Scientist: The target is the galactitol-specific IIB component of a phosphotransferase system from Eubacteriales: MLFKKKNKEDHQEKTRRGEGKTVRVLSVCGSGTVSSTMIAVKMQERFEELGYNFEAMEVNPGGVKTALMSGNYDFIAYTSPVEEEVDIPMINAVNFMTGFAEEEFMEEALKVLEELGK

The starting nanobody, numbered sequentially along its chain, is: QVQLVETGGGLVQAGGSLRLSCATSGFTLSNYLSGWYRQAPGKERELVASILDEEFKGYADSVKGRFTISRDNAKNTISLEMNSLKPDDTAVYYCNIESVFGGLEENWGQGTQVTVSS

A model of the two together, with the target as the first chain:
């Protein structure tokens, strides 16, 4: 509130859902970087529209264990199978990537974030 | 200069088949999500099928099992094989691409008319 008094007089006073919160996602795709980059960019656009700060790490399936040991993530978004057992939610991102179930992906992700207090 | 040219439409009886083709130039096709869209009179343009590669394809529920999207990077073409056509498939069909790195460009061509009679 203090920060808002100075800037953006045309700024609405309504607080967006994600204001002051960060979503951190581990993006898991197979060979080629195009699919992981695509889902990361699409997620960034959708979560930032809701007011979140968005961070993603991109790995192939072989890098999942190392990434989880070296960082904290709210969930995994994947287009390739993750064979390891993991303690955080995993959300299939194929139809989010291809454009045919973007809202379903977001609904599932937002349920995860709600349970985390985000 | 990005160009997309649709061909292959026509008049067909219900139950028939058509194959649409999209000639592309001015970019590297394998680096984009490619899609076929359609627009019936008085309706909004809708995504019908998309392809990132042969592993990642998506289809609208209304065409699943009847339409097949494919891509030939050597020929710079995106194709839509349409089988078991219904009158509800009548529309102008367009191809387009989605950039992974932002900078949305509207590169709609003239489209190709598909008319399915009962």
């Amino acid at each position: 509130m203090l920060f808002k008094k100075k800037n953006k007089e045309d700024h609405q006073e309504k607080t967006r859902r994600g204001e002051g919160k960060t979503v951190r996602v581990l993006s898991v795709c197979g060979s080629g970087t195009v699919s992981s980059t695509m889902i990361a960019v699409k997620m960034q656009e959708r979560f930032e529209e809701l007011g979140y700060n968005f961070e993603a790490m991109e790995v192939n399936p072989g890098g999942v264990k190392t990434a989880l040991m070296s960082g904290n993530y709210d969930f995994i978004a994947y287009t390739s199978p993750v064979e390891e057992e993991v303690d955080i939610p995993m959300i299939n991102a194929v139809n989010f990537m291809t454009g045919f179930a973007e809202e379903e992906f977001m609904e599932e992700a937002l349920k995860v974030l709600e349970e985390l207090g985000k | 200069q990005v160009q997309l040219v649709e061909t292959g439409g026509g008049l067909v009886q219900a139950g028939g088949s058509l194959r649409l083709s999209c000639a592309t130039s001015g970019f590297t096709l394998s680096n984009y999500l490619s899609g076929w869209y359609r627009q019936a009179p008085g309706k909004e343009r809708e995504l019908v099928a998309s392809i990132l590669d042969e592993e990642f394809k998506g289809y609208a529920d209304s065409v699943k099992g009847r339409f097949t999207i494919s891509r030939d990077n050597a020929k710079n073409t995106i194709s839509l094989e349409m089988n078991s056509l219904k009158p509800d498939d009548t529309a102008v069909y367009y191809c387009n691409i989605e950039s992974v790195f932002g900078g949305l460009e509207e590169n709609w061509g003239q489209g190709t008319q598909v008319t399915v009679s009962s």

Colleague: All structures and binding effects here are computed predictions, not laboratory measurements.

Scientist: What happens with N31D, S50K and G58S in the nanobody?

Colleague: The mutant underperforms the starting design in silico. In CDR2, S50 originally hydrogen-bonds to the backbone of target T98, and G58 grazes target T98 and F100. N31, in CDR1, brushes target V34. The mutant cannot be placed reliably, but a long lysine may not fit where serine makes that bond. The starting design remains the reference.

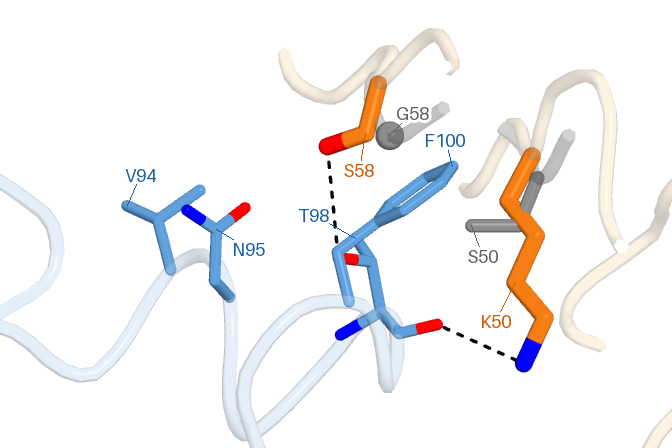
G58S and S50K near target T98 and F100, with old side chains gray, new ones orange and target residues blue. The close-ups each come from a single predicted structure, whose polar contacts are dashed; some don't hold up in repeat predictions, and the text doesn't count them.

Scientist: How about F56Y, Y59R and V100F?

Colleague: Predicted affinity falls sharply. In the reference, F56 rests against target T79, V94 and M97, Y59 skims target F100, and the binder's V100, in CDR3, sits against target T37 and M38. No dependable pose emerges for the mutant. A hydroxyl at 56 or a ring at 100 could crowd these largely nonpolar contacts.

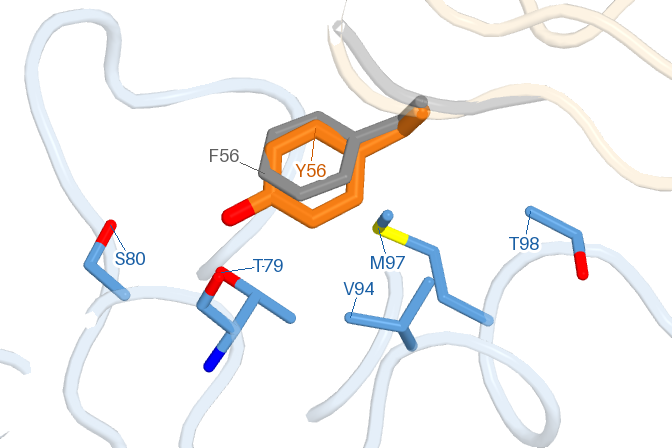
F56Y overlaid on the reference pose, beside target T79, V94 and M97.

Scientist: And F56I with K57I, both in CDR2?

Colleague: That pair is computed to be strongly favorable and becomes the reference. I56 contacts target I39 and T79, while I57 lightly touches target V94 and N95 as well as the T98 that lysine grazed. Nearby, binder D53 gains hydrogen bonds to target S31 and S35, and binder E55 gains one to the backbone of target G30.

Binder E98 loses its salt bridge to target K42, and binder L47 and L52 lose their packing against target G99 and M97, respectively. The isoleucines may let CDR2 settle where its acidic side chains reach hydrogen-bond donors, though neither can be credited alone.

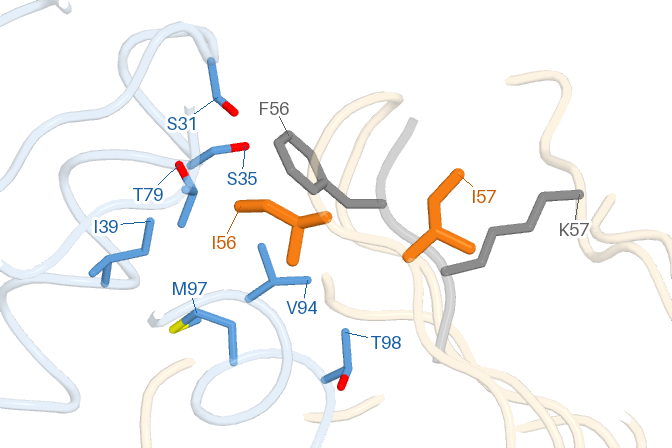
F56I and K57I with target I39, T79, V94 and T98.

Scientist: From there, what do N31G, I56T and F101Y do?

Colleague: They are predicted to destabilize the complex. Position 56 shifts from target I39 and T79 to V94 and M97, and the CDR3 ring at 101 moves from target V41 to M38. Position 31 keeps its faint contacts. Binder E55 loses its hydrogen bonds to target S31, suggesting that CDR2 is less well seated.

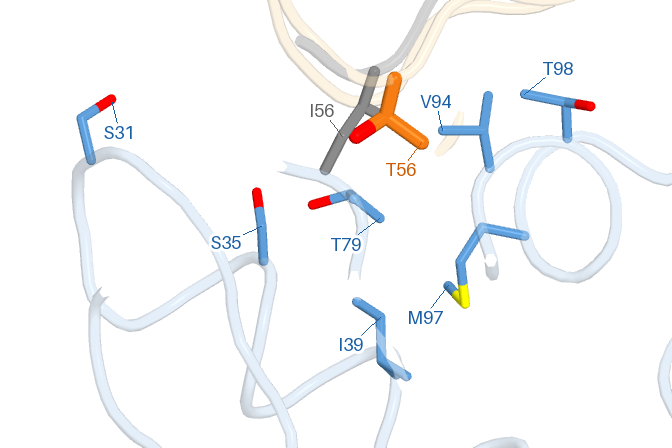
I56T among target I39, T79, V94 and M97.

Scientist: What about S30D, I56Y and F101Y?

Colleague: Predicted affinity falls. Y56 hydrogen-bonds to target T79 and lies against S35 and M97, Y101 trades target V41 for T37, and binder position 30 loses its light touch on target V34. Despite some added packing elsewhere, D53 loses its bonds to target S31 and S35, and E55 its bond to target G30. That polar network may matter more than tyrosine's new bond.

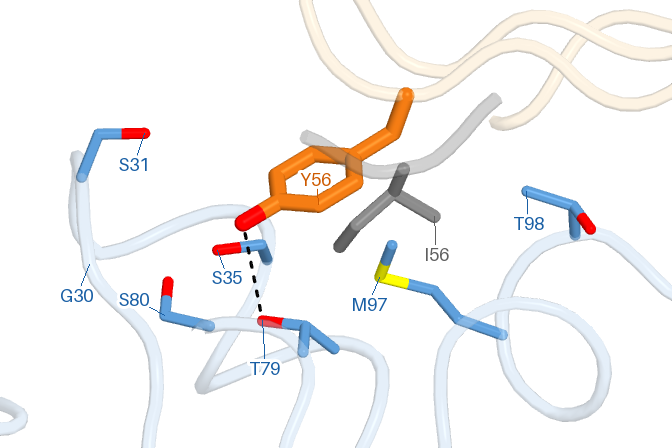
I56Y with target S31, S35, T79 and M97.

Scientist: Suppose the substitutions are N31V, L33P and L52K.

Colleague: The result is computed to be highly unfavorable, with no reliable placement. In the reference, N31 makes only glancing contacts, L33 leans on target T98, and L52 on target S35 and M38. Lysine would bring a charge against methionine, and proline could distort CDR1, so either might contribute.

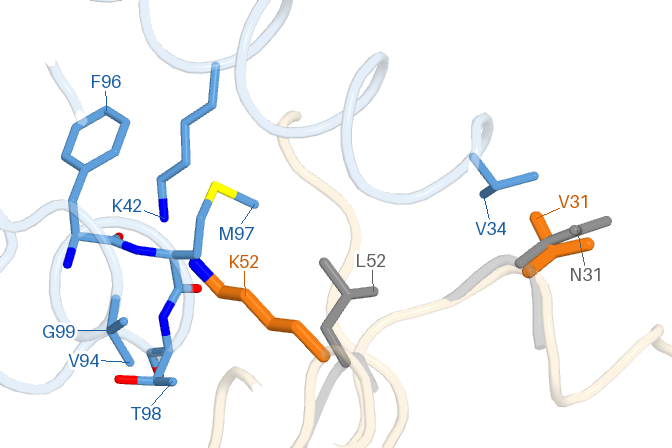
L52K and N31V superimposed on the reference pose, near target V34, M97 and T98.

Scientist: How do D53L, I56F and F101I fare?

Colleague: They underperform in silico. L53 packs against target V34, S35 and M38, replacing aspartate's hydrogen bonds to target S31 and S35. F56 adds target S35 and M97 to isoleucine's contacts, and I101 still meets target V41. Binder E55 gains a bond to target S35 but lets go of G30. Extra hydrophobic contact seems a poor exchange for those hydrogen bonds.

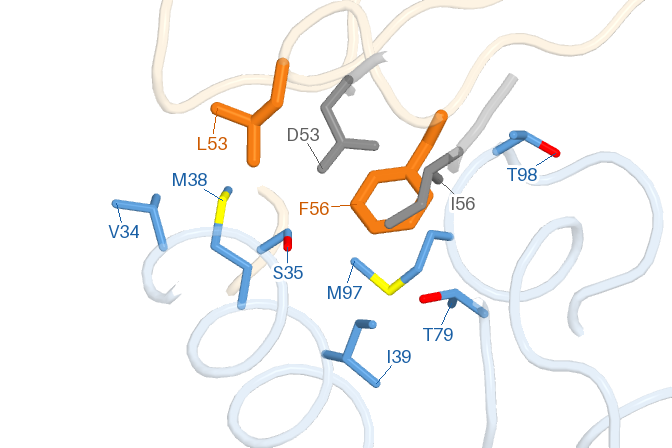
I56F and D53L beside target V34, S35, M38, I39 and T79.

Scientist: What of L33F, E55D and I57V?

Colleague: Predicted affinity drops steeply. E55 hydrogen-bonds to the backbone of target G30 and S31 and to the S31 and S80 side chains, whereas D55 only grazes the target. Aspartate keeps the charge but is one carbon shorter, so reach probably matters. F33 adds packing with target M38 and M97, and V57 keeps the same light contacts, but binder S50 loses its bond to target T98.

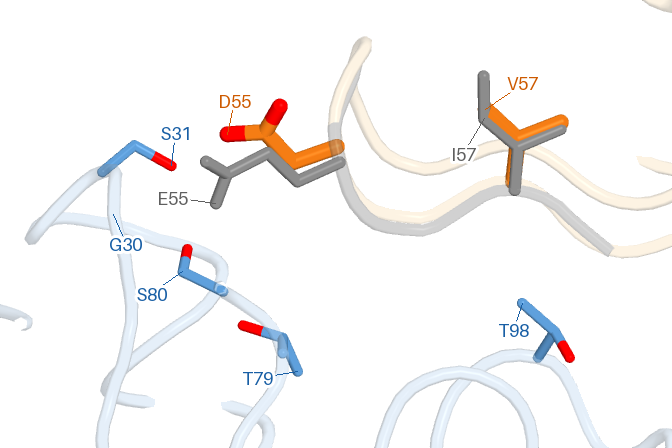
E55D and I57V with target G30, S31, S80 and T98.

Scientist: And N31L, S99N and G103K?

Colleague: This mutant outperforms the reference in silico and takes its place. The contacts do not explain why. L31 brushes target V34 and M38 as asparagine did, and CDR3 positions 99 and 103 have no persistent target contact before or after. Binder E55 even loses its packing against target G30 and its bond to the backbone of target S31.

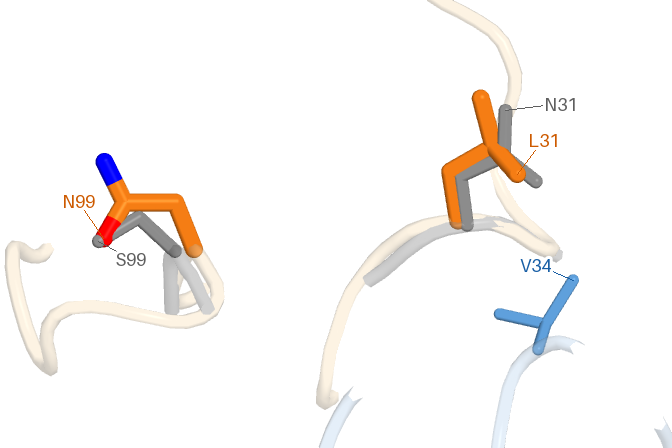
N31L and S99N, shown with target V34.

Scientist: What comes of S50Y, L52Y and E98L?

Colleague: They are predicted to destabilize the complex greatly, and the binding pose is uncertain. Binder E98 only skims target K42 in the reference, but S50 bonds to the backbone of target T98 and L52 fits against target S35 and M38. Tyrosines may be too bulky for those close contacts.

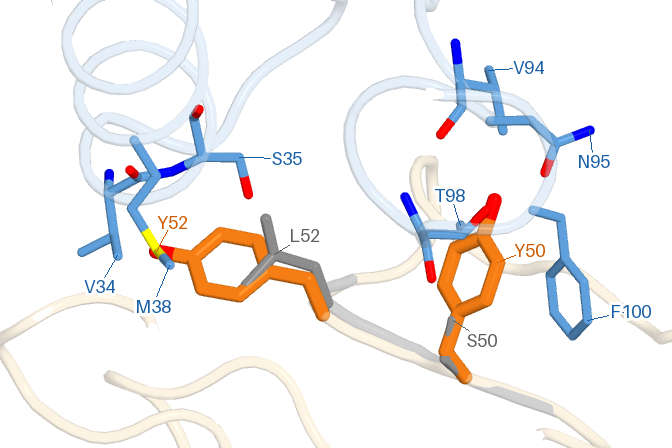
S50Y and L52Y laid over the reference pose, with target S35, M38 and T98.

Scientist: How about L31I, I56F and I57T?

Colleague: That combination underperforms by a wide margin in silico. In the reference, I56 rests on target T79, L31 grazes target V34 and M38, and I57 grazes target V94, N95 and T98. Without a trustworthy pose the cause is unclear, although the result fits the idea that the isoleucine pair helps position CDR2.

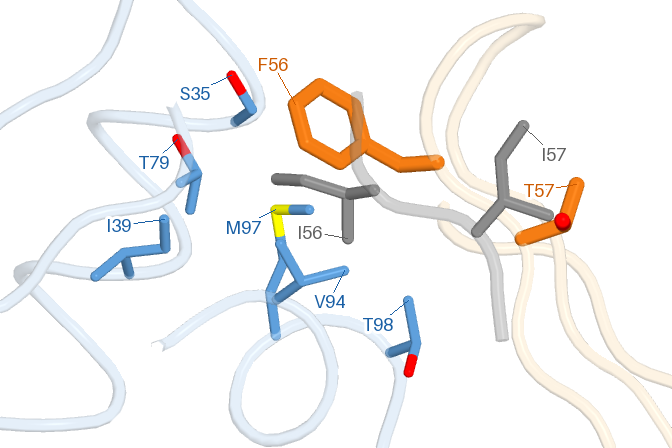
I56F and I57T near target I39, T79, V94 and T98.

Scientist: What do L52Q, D53N and G58K give?

Colleague: A large fall in predicted affinity, with no dependable pose. Glutamine puts a polar group where leucine meets target S35 and M38. Asparagine removes the charge from a side chain bonded to target S35. Lysine adds bulk where glycine lies near target N95, T98 and F100. Any of these could disturb CDR2.

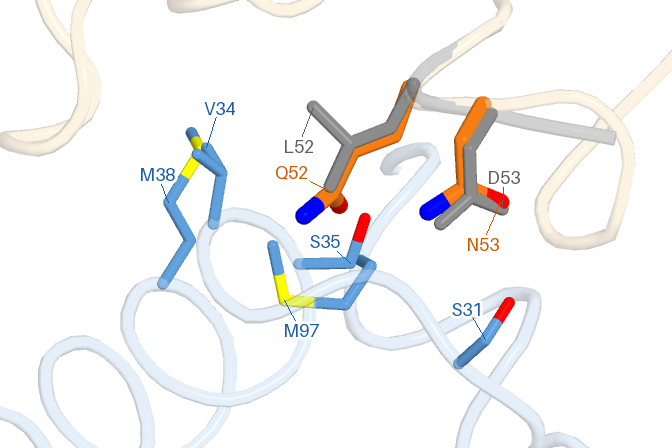
L52Q and D53N overlaid on the reference pose, beside target S31, S35 and M38.

Scientist: And S30A, L33V and E98K?

Colleague: Predicted affinity rises, making this the reference. A30 still brushes target V34, and V33 keeps light contact with target M38 and M97 while leaving T98. Binder position 98 turns from target K42 to graze target T98 and G99. The benefit may be indirect: binder E55 regains its packing against target G30 and its backbone bond to target S31, and binder F101 adds contact with target E45.

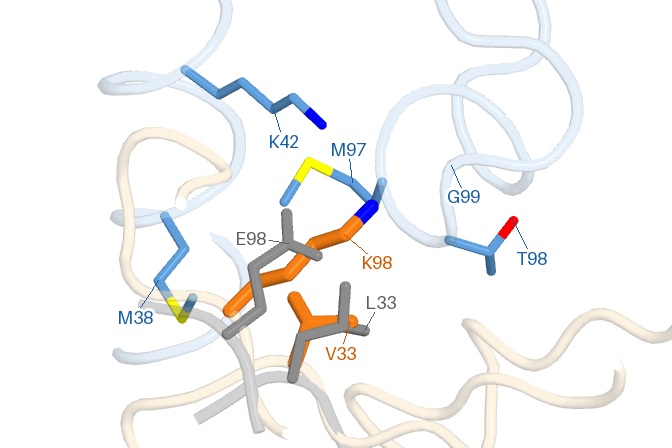
L33V and E98K with target M38, K42, M97, T98 and G99.

Scientist: What happens with A30I, S50N and E55Q?

Colleague: They are computed to be very unfavorable, and the mutant has no reliable pose. A30 hardly meets target V34, but S50 bonds to target T98, and E55 to target G30, S31 and S80. Glutamine has glutamate's reach without its charge, so it may suit those donors less well. Asparagine could also upset the geometry at 50.

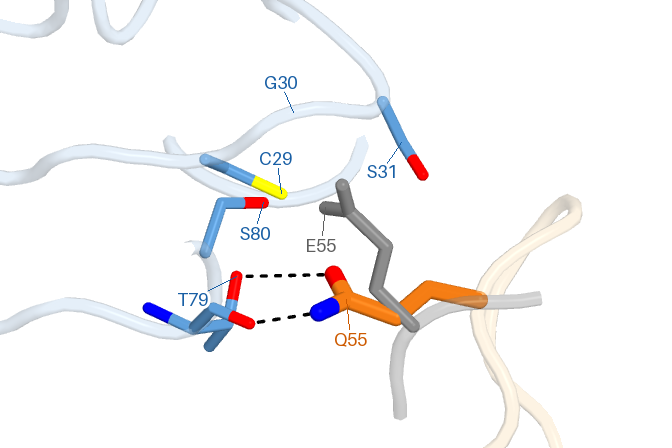
E55Q beside target G30, S31 and S80.

Scientist: What about just S50E and D53N?

Colleague: Predicted affinity falls a long way. The new contacts are uncertain, but both substitutions alter hydrogen-bonding residues. Glutamate is longer than serine and cannot replace its hydroxyl as a donor near the backbone of target T98. Neutral asparagine may be a poorer partner than aspartate for target S31 and S35.

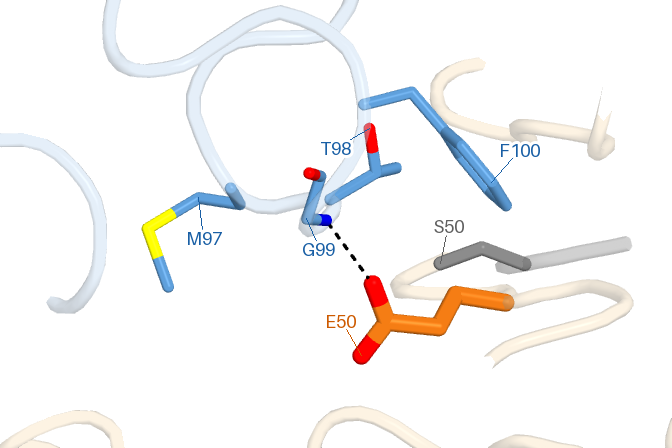
S50E next to target M97, T98, G99 and F100.

Scientist: How do E55R and Y59E fare?

Colleague: They are predicted to destabilize the complex severely, leaving no credible placement. Y59 only brushes target F100, whereas E55 accepts hydrogen bonds from target G30, S31 and S80. Arginine is a larger, positively charged donor and probably a poor match there, though its effect is not isolated.

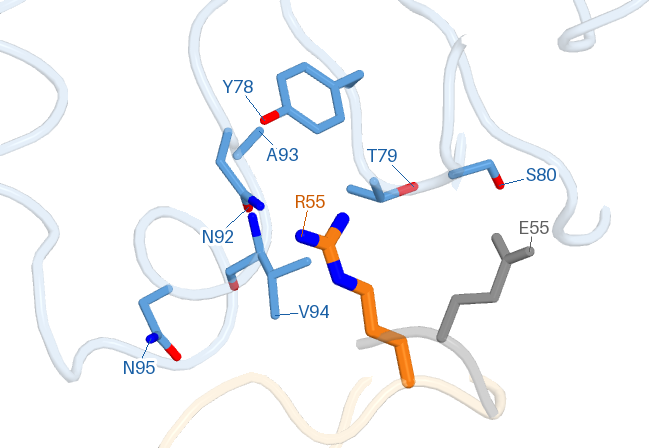
E55R superimposed on the reference pose, near target T79, S80 and V94.

Scientist: And I57T, Y59R and F101P?

Colleague: The mutant underperforms in silico. Positions 57 and 59 retain their light contacts. P101 keeps target E45 but loses V41, a hydrophobic partner of the phenylalanine ring. Binder L52 gains target M97, while E55 loses its bonds to the backbone of target G30 and S31. Losses in both CDR2 and CDR3 plausibly contribute.

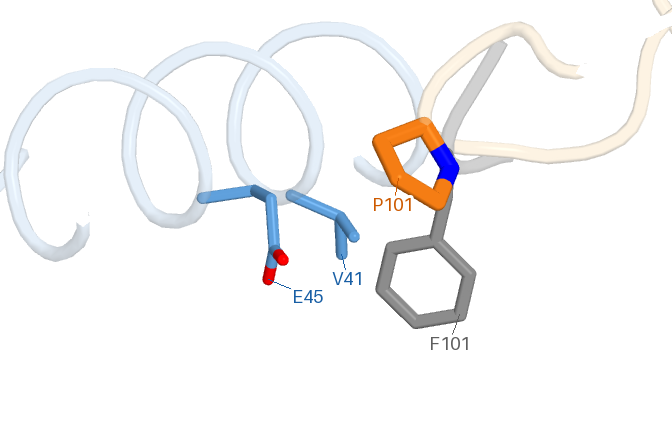
F101P with target V41 and E45.

Scientist: What do L31N, I56Y and K98E do?

Colleague: They are computed to be strongly unfavorable, with no reliable pose. In the reference, L31 rests against target V34, I56 against target T79 and M97, and K98 skims target T98 and G99. Tyrosine may unsettle the CDR2 hydrogen bonds, some of which the earlier I56Y mutant loses, but the two reversions could matter too.

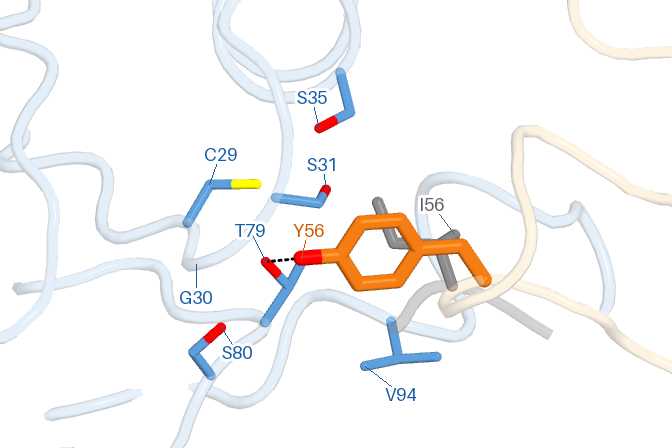
I56Y among target G30, S31, S35, T79 and S80.

Scientist: Which design comes out best overall?

Colleague: The one carrying S30A, N31L, L33V, F56I, K57I, E98K, S99N and G103K. It far outperforms the starting nanobody in silico, and its interface is predicted with confidence. Its sequence is: QVQLVETGGGLVQAGGSLRLSCATSGFTLALYVSGWYRQAPGKERELVASILDEEIIGYADSVKGRFTISRDNAKNTISLEMNSLKPDDTAVYYCNIKNVFGKLEENWGQGTQVTVSS

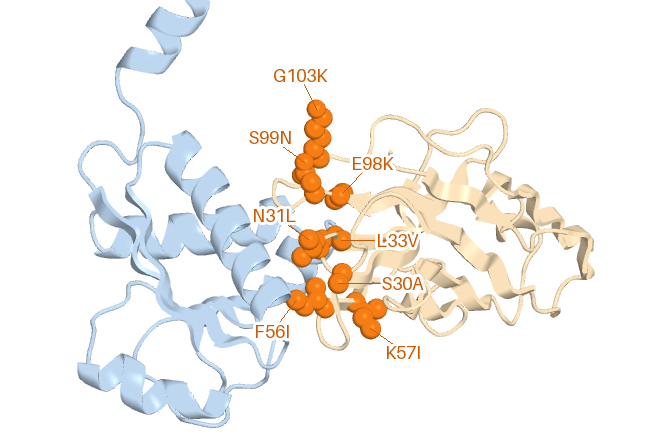
The whole final complex, with the target pale blue, the binder pale orange and side chains that differ from the start as orange spheres.

Scientist: So what does this target want from a binder?

Colleague: The predictions favor a CDR2 that combines well-placed hydrogen bonds with aliphatic packing. That means a small serine at 50 for the backbone of target T98, aspartate at 53 for target S31 and S35, and the longer glutamate at 55 for target G30, S31 and S80. Alongside them, L52 covers target S35 and M38, and I56 meets target T79 and M97, with isoleucine also favored next door at 57.

Nonpolar side chains complete the modelled interface. Binder L31 lies against target V34, and framework L47 and A60 against target F100. In CDR3, binder V100 contacts target M38 and V41, while F101 contacts target V41 and E45.

The predictions argue against enlarging 50, making 52 polar or bulky, removing the acid at 53, shortening E55 or changing its charge, and replacing I56 with an aromatic ring or threonine. Because substitutions always come in groups here, these preferences are inferences. The recurring lesson is to avoid extra packing that comes at the expense of CDR2's hydrogen bonds.